How does a small helical protein hold on to a surface crowded with arginine? That is the problem posed by this site on the head-tail adaptor protein, where positively charged side chains on strands and loops sit among scattered greasy ones. Every structure and every effect on binding below comes from computation, not experiment.

The target: MLACTETITHIRLCYDRKTDLESYICTAIHGVSWFGKLIATPENKGLTGAAKITVRIPEDAMPDITIRNGDFIVRGAVDAIETQADLKGLEYFTVLSVGDNRRSRRKDLRHWAVSGA

The starting binder: PEEIMRRFDRIAESAKSPEEAVDGVEDALLRVIKDNPDFSEEERLEIAHAAFEIVEKYNARLDELERLRNQ

This is the structural model for those sequences.
């Protein structure tokens, strides 16, 4: 798929009810695209950083996971984090929407679209 | 690039069905990329993003139609 040369890391906070412990599960996804577009509206003409980030994951690059709203997506490879503070200094967003673009008749354009701010 | 994005909008708006809109915009995207090999990676990403946002709108409509049909 077009310009899909980057690596991201999907991160989800999981709660284990038996141990009462939380942990972050990190999954690297290779061969994706990362696009940030600054959203200029009358309310944010000062460009206060209301940028929307969209990651597009080709169908054949998607691992056996489900990406959900509230998950984190980090630009680059991350092996593990222990707390959300470990995201400081990383380029990341919180997932706000996941779109299914796998209807295309062109197999090489089939993908998932993950967006957030 | 703004003219290319307006072209995608016109193609989708003139389509007779959501399937035709998706097909037409995807065809236009691929043709634009093929015809403009000198576009930077950033330009290709911006153009592709614009096309896929339109495609996503119509794919969501198709998904809803399919869901209603399968009730």
């Amino acid at each position: 798929m077009l310009a899909c040369t980057e690596t991201i890391t999907h991160i989800r906070l999981c709660y284990d009810r038996k141990t009462d412990l939380e942990s972050y599960i990190c999954t690297a996804i290779h061969g994706v695209s990362w696009f940030g577009k600054l959203i200029a509206t009358p309310e944010n003409k000062g460009l206060t950083g209301a940028a929307k980030i969209t990651v597009r994951i080709p169908e054949d690059a998607m691992p056996d996971i489900t990406i959900r709203n509230g998950d984190f997506i980090v630009r680059g490879a991350v092996d593990a984090i222990e707390t959300q503070a470990d995201l400081k200094g990383l380029e990341y967003f919180t997932v706000l929407s996941v779109g299914d673009n796998r209807r295309s008749r062109r197999k090489d354009l089939r993908h998932w679209a993950v967006s957030g701010a | 690039p703004e003219e290319i994005m307006r072209r995608f909008d016109r193609i989708a708006e003139s389509a007779k069905s959501p399937e035709e809109a998706v097909d037409g915009v995807e065809d236009a995207l691929l043709r634009v990329i093929k015809d403009n090999p000198d576009f930077s990676e950033e330009e290709r990403l911006e153009i592709a993003h614009a096309a896929f946002e339109i495609v996503e709108k119509y794919n969501a409509r198709l998904d809803e139609l399919e869901r209603l049909r399968n009730q």

The binder's second helix presents Asp23, Glu26 and Asp27 to the target's Arg105 and Arg106, while its Leu29, Leu30 and Ile33 meet the target's Leu2 and Leu109. Its third helix runs from the target's Phe35 past Arg56 to Arg103. Each mutant carries swaps in the binder and is compared with the incumbent, the best design so far, which stays unless beaten.

Problem: Up, down or flat: binding after p.Ala48Val + p.Asn59Gly + p.Leu62Pro?

Solution: Flat, in the prediction. Val48 reaches the target's Leu2 better than alanine does, and Gly59 trades a hydrogen bond to the target's Asn101 for a backbone one to Arg103. That arginine loses its contact with binder position 62 and its salt bridges to Asp63 and Glu66. Gains and losses may cancel.

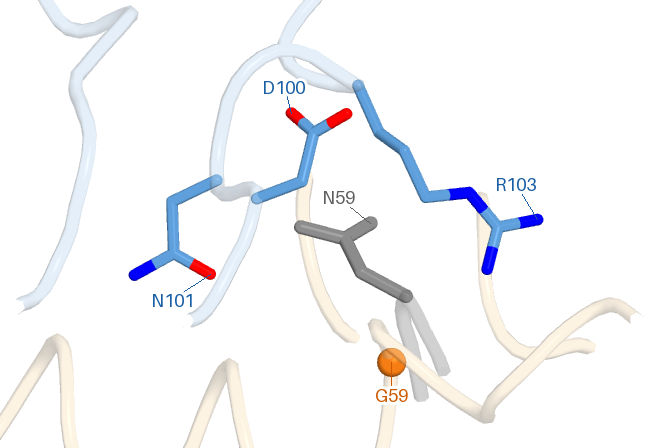
The p.Asn59Gly swap near target Asp100, Asn101 and Arg103, with the old side chain gray, the new one orange and target residues blue. In every panel, a dashed line is a polar contact in that particular model; the text goes by what most predictions agree on, which may be fewer bonds.

Problem: Is p.Leu29Thr + p.Ala48Leu + p.Phe52Glu harmful or helpful?

Solution: Very harmful, the model suggests, and no reliable bound structure emerges. In the incumbent, Leu29 rests on the target's Leu2, and Phe52 on its Met1, Arg56 and His111. Making both polar plausibly strips away important nonpolar contact.

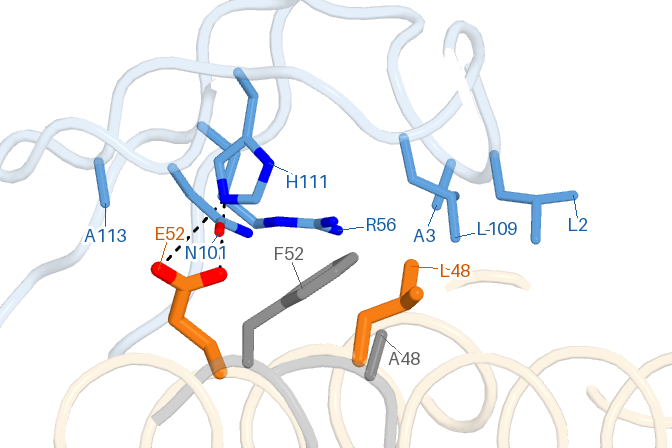
The p.Phe52Glu and p.Ala48Leu swaps near target Leu2, Arg56 and His111.

Problem: Is binding better after p.Glu46Asp + p.Glu56Arg + p.Glu66Arg, or not?

Solution: Not. It's predicted to be worse. The binder's Glu56 and Glu66 pair with the target's Arg56 and Arg103; their arginine replacements instead sit near the target's Lys52 and Arg103, where repulsion is likely. The shorter Asp46 only grazes target Phe35.

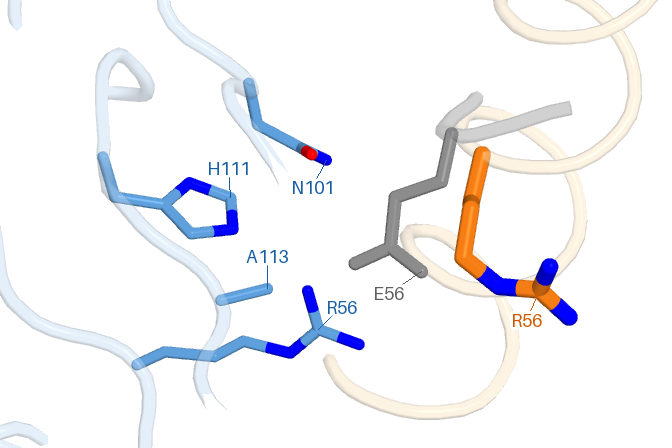
The p.Glu56Arg swap near target Arg56, Asn101 and His111.

Problem: True or false: p.Glu26Phe + p.Glu56Asn + p.Asn59Phe would favor binding.

Solution: False; computed binding falls. Both new rings find target surface, Phe26 on Ser104, Arg106 and Leu109, and Phe59 on Asn101 and Arg103. But positions 26 and 56 give up salt bridges to the target's Arg106 and Arg56, and the new contacts apparently cannot compensate.

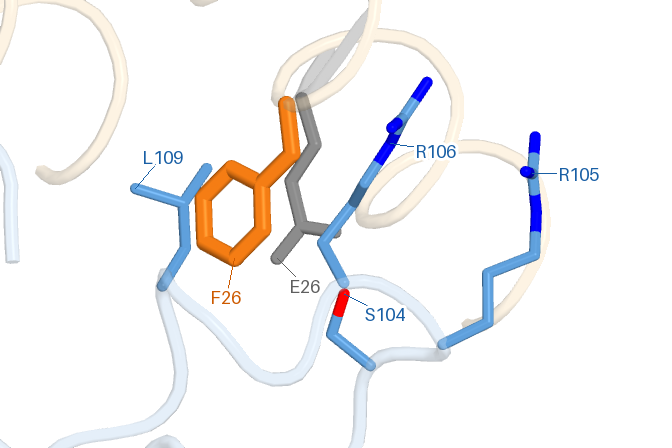
The p.Glu26Phe swap near target Ser104, Arg106 and Leu109.

Problem: Could p.Glu26Val + p.Phe52Glu + p.Asp63Gly cost the binder some grip?

Solution: Yes, the modelled grip loosens sharply. Glu52 gains a salt bridge to the target's Arg56 but leaves His111. Val26 keeps only the target's Leu109, and Gly63 cannot pair with Arg103. One new ion pair seems poor payment for two lost and a missing ring.

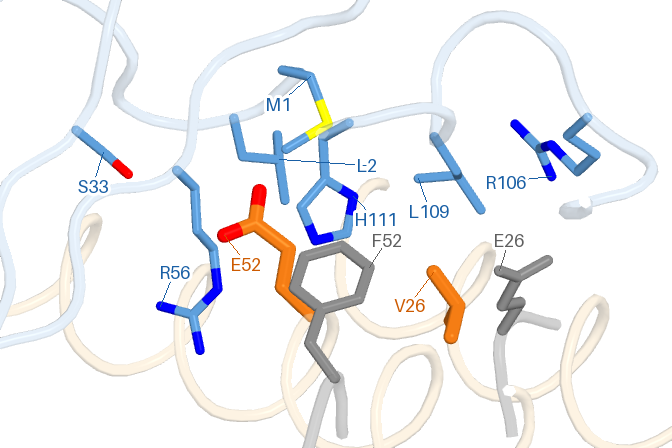
The p.Phe52Glu and p.Glu26Val swaps near target Arg56, Arg106 and Leu109.

Problem: Claim: p.Glu26Arg + p.Phe52Leu + p.Asp63Glu beats the incumbent. Agree or disagree?

Solution: Disagree; predicted binding is far worse, with no trustworthy placement. Position 63 stays acidic and 52 stays greasy, so the likeliest suspect is Arg26, a positive charge where glutamate pairs with the target's Arg106.

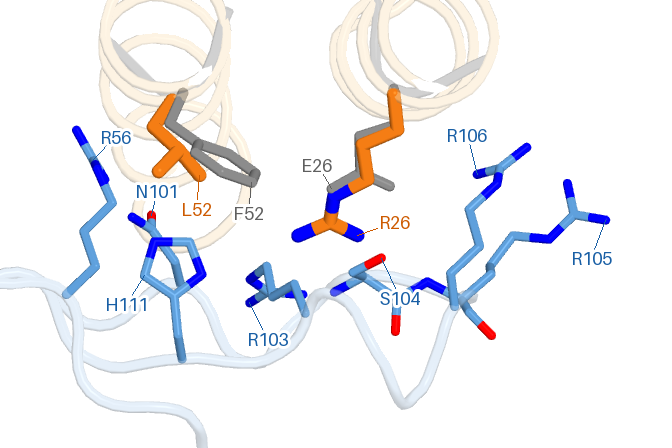
The p.Phe52Leu and p.Glu26Arg swaps laid onto the incumbent's pose, near target Arg56 and Arg106.

Problem: Up, down or flat after p.Asp23Trp + p.Leu29Glu + p.Glu41Ser?

Solution: Far down, by computation, and the docking is uncertain. Glu41 hardly meets the target to begin with. More probably it hurts to remove Asp23's partnership with the target's Arg105 and Arg106, or to put a charge against its Leu2.

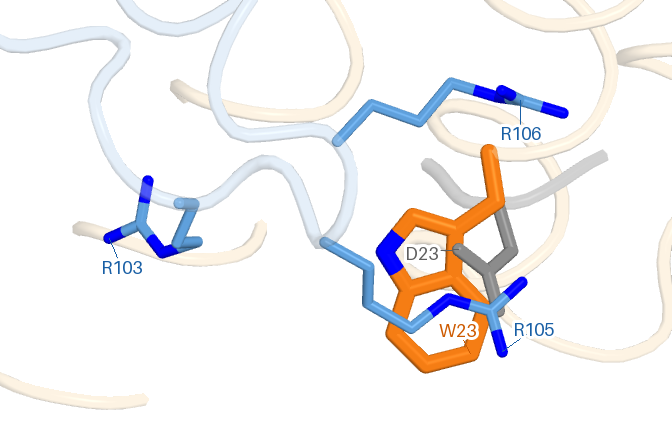
The p.Asp23Trp swap near target Arg103, Arg105 and Arg106.

Problem: Is p.Leu30Ile + p.Leu62Val + p.Glu66Tyr harmful or helpful?

Solution: Neither, the prediction says. Ile30 keeps the target's Leu109 and adds Arg106, while binder Asp27 picks up target Arg105. Val62 only brushes the target's Arg103 and Tyr66 loses the salt bridge to it, which suggests this end tolerates some loss.

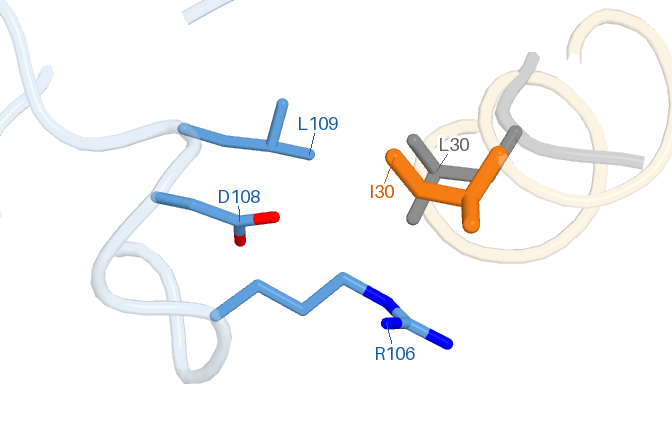
The p.Leu30Ile swap near target Arg106, Asp108 and Leu109.

Problem: Is binding better after p.Glu26Lys + p.Leu30Phe + p.Phe52Tyr, or not?

Solution: Not. It's computed to be much worse, without a dependable complex. Lys26 again reverses the charge facing the target's Arg106. A ring beside the target's Leu109, or an added hydroxyl near its Arg56, may also fit poorly.

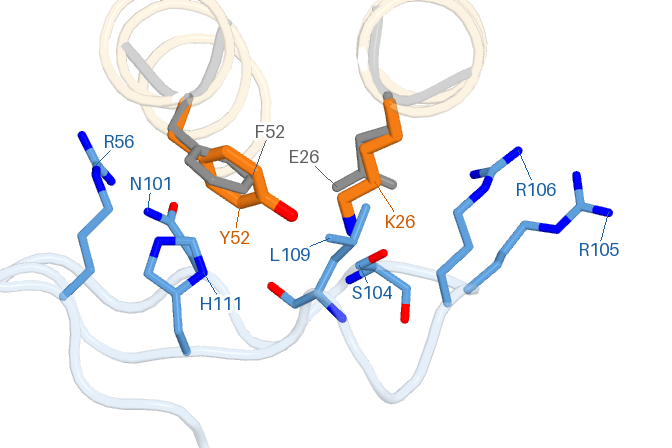
The p.Phe52Tyr and p.Glu26Lys swaps laid onto the incumbent's pose, near target Arg56, Arg106 and Leu109.

Problem: True or false: p.Glu19Tyr + p.Ile33Met + p.Leu62Ile would favor binding.

Solution: True, in the model, and this mutant becomes the incumbent. Met33 covers the target's Leu2 and Ile62 its Arg103, as their predecessors do, and position 19 has no lasting contact either way. The contacts don't explain the gain.

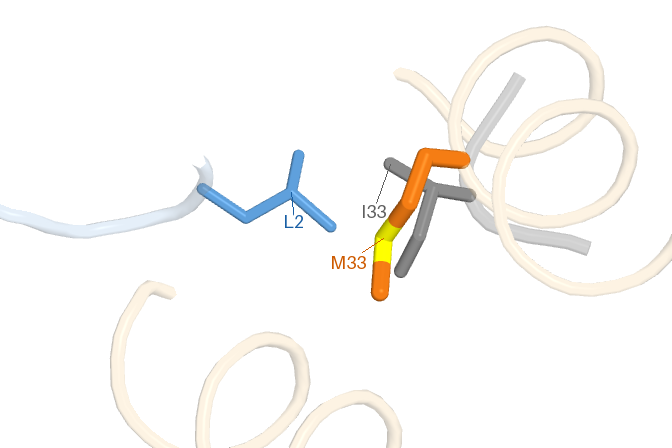
The p.Ile33Met swap beside target Leu2.

Problem: Could p.Ile11Val + p.Arg31Gln + p.Asp63Ala cost the new incumbent some grip?

Solution: Yes, the predicted grip loosens. Positions 11 and 31 have no consistent target contact, so suspicion falls on Ala63, which drops the salt bridge to the target's Arg103. Still, the first mutant loses that bridge without a net cost, so context may matter.

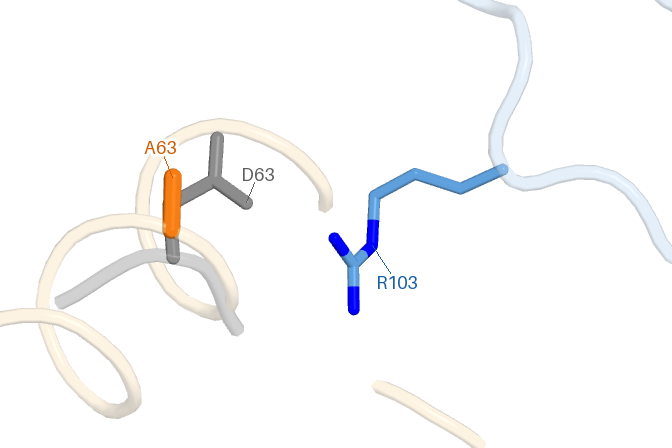
The p.Asp63Ala swap beside target Arg103.

Problem: Claim: p.Leu30Met + p.Leu45Lys + p.Glu56Met beats the incumbent. Agree or disagree?

Solution: Disagree; it's modelled as about equal. Lys45 leaves the target's Phe35 but pairs with Glu6 and hydrogen-bonds to the Trp34 backbone, albeit near positive Arg75. Met30 keeps target Leu109, and Met56 lies against target Asn101 and Ala113. Salt bridges to the target's Arg56 and Arg106 are lost, perhaps offsetting the gains.

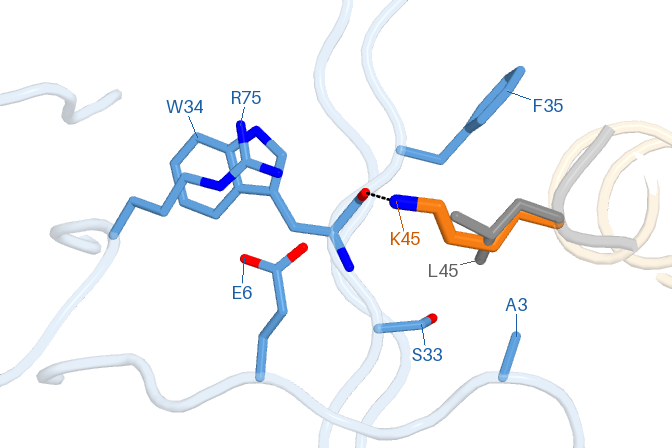
The p.Leu45Lys swap near target Glu6, Trp34, Phe35 and Arg75.

Problem: Up, down or flat after p.Glu26Thr + p.Asp27Gln + p.Leu45Val?

Solution: Flat, as computed. Both acids give up the target's Arg106, and the smaller Val45 skims its Ala3 and Phe35. New contacts from binder Leu30, Phe52 and Glu56, to target Arg106, Leu109 and His111 respectively, may compensate. These two salt bridges look expendable here.

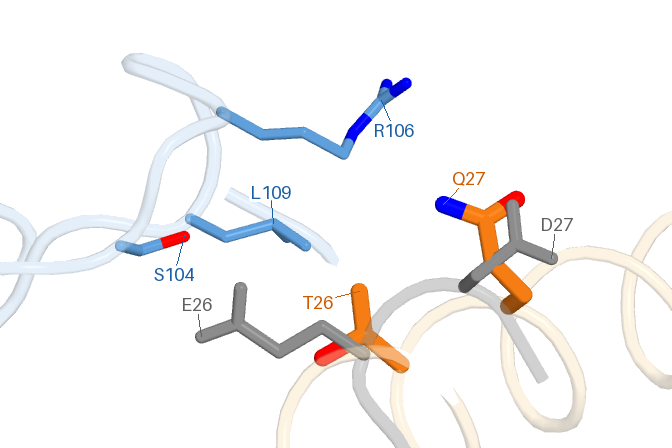
The p.Glu26Thr and p.Asp27Gln swaps near target Ser104, Arg106 and Leu109.

Problem: Is p.Pro1Leu + p.Glu46Met + p.Phe52Leu harmful or helpful?

Solution: Harmful, the model suggests. Binder position 1 has no stable contact before or after. Met46 slips mostly off the target's Phe35, and Leu52 keeps the target's Arg56 and His111 but loses Met1. Thinner packing may be responsible.

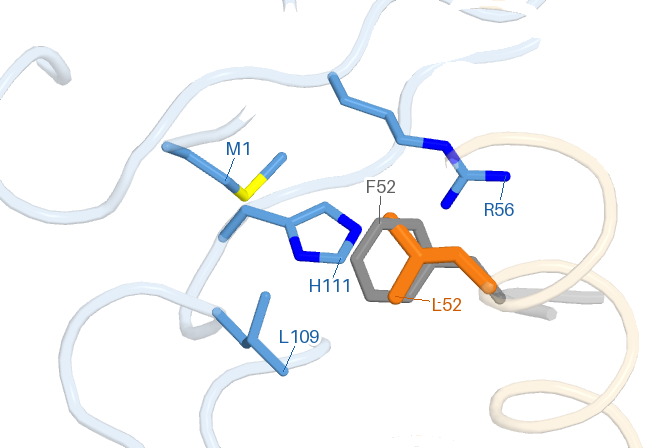
The p.Phe52Leu swap near target Met1, Arg56 and His111.

Problem: Is binding better after p.Leu29Lys + p.Leu45Phe + p.Glu53Ala, or not?

Solution: Not. It's predicted to be far worse, with no convincing arrangement. Once more a polar residue replaces the leucine facing the target's Leu2. Ala53 also removes the acid paired with target Lys37 and Lys52, and Phe45 might crowd target Phe35.

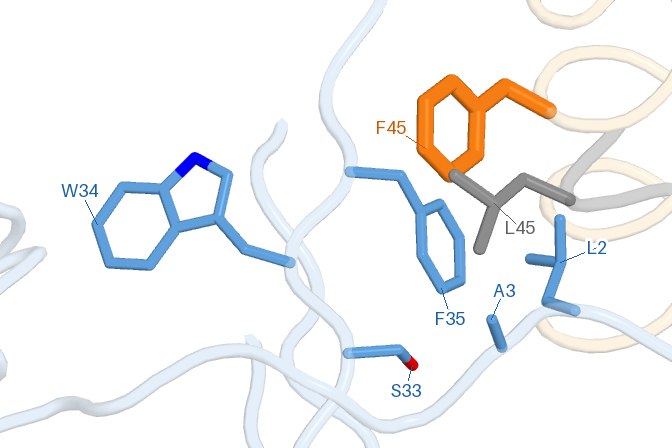
The p.Leu45Phe swap near target Ala3, Trp34 and Phe35.

Problem: True or false: p.Leu45Lys + p.Glu46Ser + p.Phe52Ile would favor binding.

Solution: True, by prediction, and this mutant takes over as incumbent. Lys45 again reaches the target's Glu6 and Trp34 backbone despite nearby Arg75, now while staying against Ala3 and Phe35, which Ser46 scarcely touches. Ile52 holds the target's Met1 and Arg56, and binder Glu56 gains a hydrogen bond to target His111. Lysine's greasy stem and charged tip seem well matched here, though no swap can claim the credit alone.

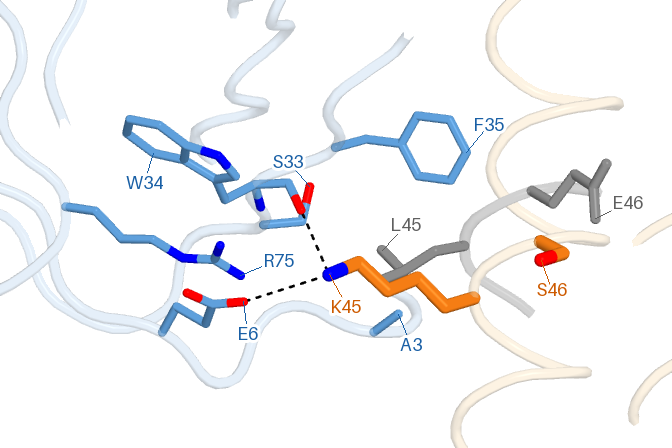
The p.Leu45Lys and p.Glu46Ser swaps near target Glu6, Trp34 and Phe35.

Problem: Could p.Glu53Lys + p.Glu56Asp + p.Asp63Lys cost this incumbent some grip?

Solution: Yes, the computed grip loosens greatly. Asp56 keeps the charge but seems too short, meeting the target's Asn101 and missing Arg56 and His111. Lys63 abandons target Arg103, and Lys53 finds no partner. Both lysines add positive charge opposite an already positive surface.

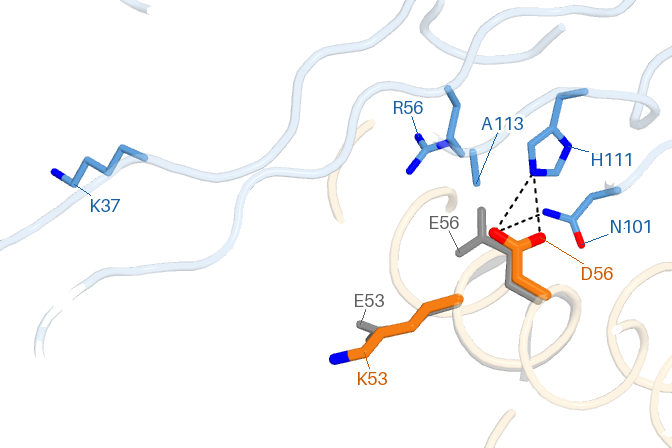
The p.Glu56Asp and p.Glu53Lys swaps near target Arg56, Asn101 and His111.

Problem: Claim: p.Asp27Gly + p.Leu30Phe + p.Asn59Trp beats the incumbent. Agree or disagree?

Solution: Disagree; predicted binding is far worse, and the placement unreliable. Gly27 removes a partner of the target's Arg106 and may weaken the helix. Bulky rings replace the leucine on target Leu109 and the asparagine bonded to target Asn101, possibly crowding both.

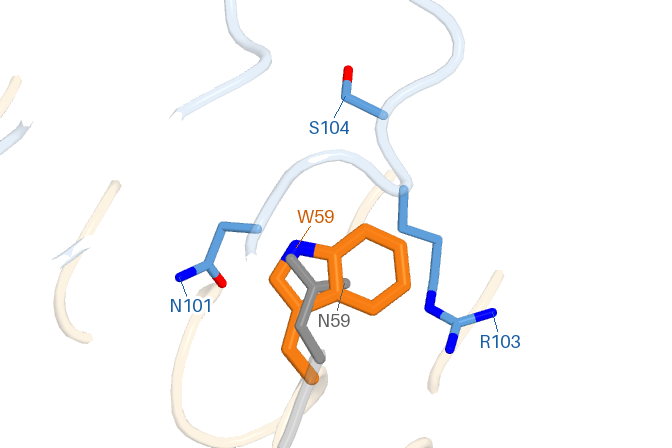
The p.Asn59Trp swap laid onto the incumbent's pose, near target Asn101, Arg103 and Ser104.

Problem: Up, down or flat after p.Asp27Asn + p.Asn59Ser + p.Glu66Trp?

Solution: Far down in the model, with no credible complex. The swaps remove acids facing the target's Arg106 and Arg103 and shorten the partner of its Asn101. Each position has changed before without net cost, so the combination, or these particular side chains, may be responsible.

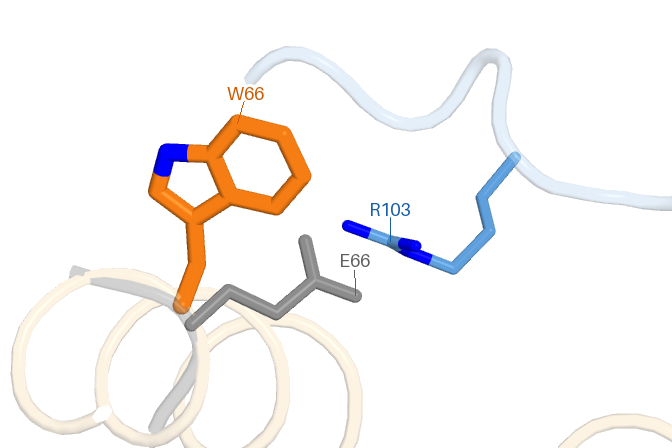
The p.Glu66Trp swap laid onto the incumbent's pose, beside target Arg103.

The best design overall carries p.Glu19Tyr + p.Ile33Met + p.Leu45Lys + p.Glu46Ser + p.Phe52Ile + p.Leu62Ile. It is predicted to bind far better than the start, with a confidently modelled interface.

The final binder: PEEIMRRFDRIAESAKSPYEAVDGVEDALLRVMKDNPDFSEEERKSIAHAAIEIVEKYNARIDELERLRNQ

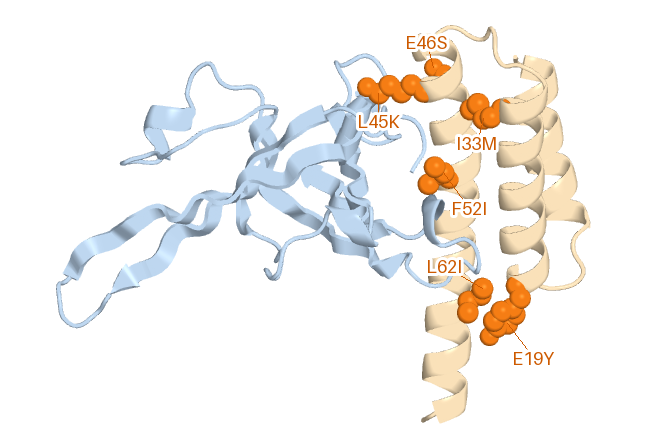
The whole final complex, target pale blue and binder pale orange, with side chains that differ from the start as orange spheres.

So what does this target want? The predictions favor nonpolar cover for its greasy patches: binder Leu29 and Met33 on target Leu2, a flexible or branched aliphatic residue at 30 on target Leu109, and isoleucine or phenylalanine at 52 against target Met1 and Arg56. They favor acids opposite its arginines, with binder Asp23 facing Arg105, Asp27 facing Arg106, Glu56 reaching Arg56, and Asp63 and Glu66 sharing Arg103, though some of these bridges can be spared. Binder Glu26, His49 and Asn59 supply hydrogen bonds to target Ser104, Arg56 and Asn101, and a lysine at 45 suits the spot where target Glu6 adjoins Phe35.

Since swaps always arrive together, the warnings are inferences too. The predictions favor avoiding polar residues at binder position 29, phenylalanine at 30, glutamate at 52, a shortened side chain at 56, and positive charge at 26, 56, 63 or 66, where the target's arginines are waiting.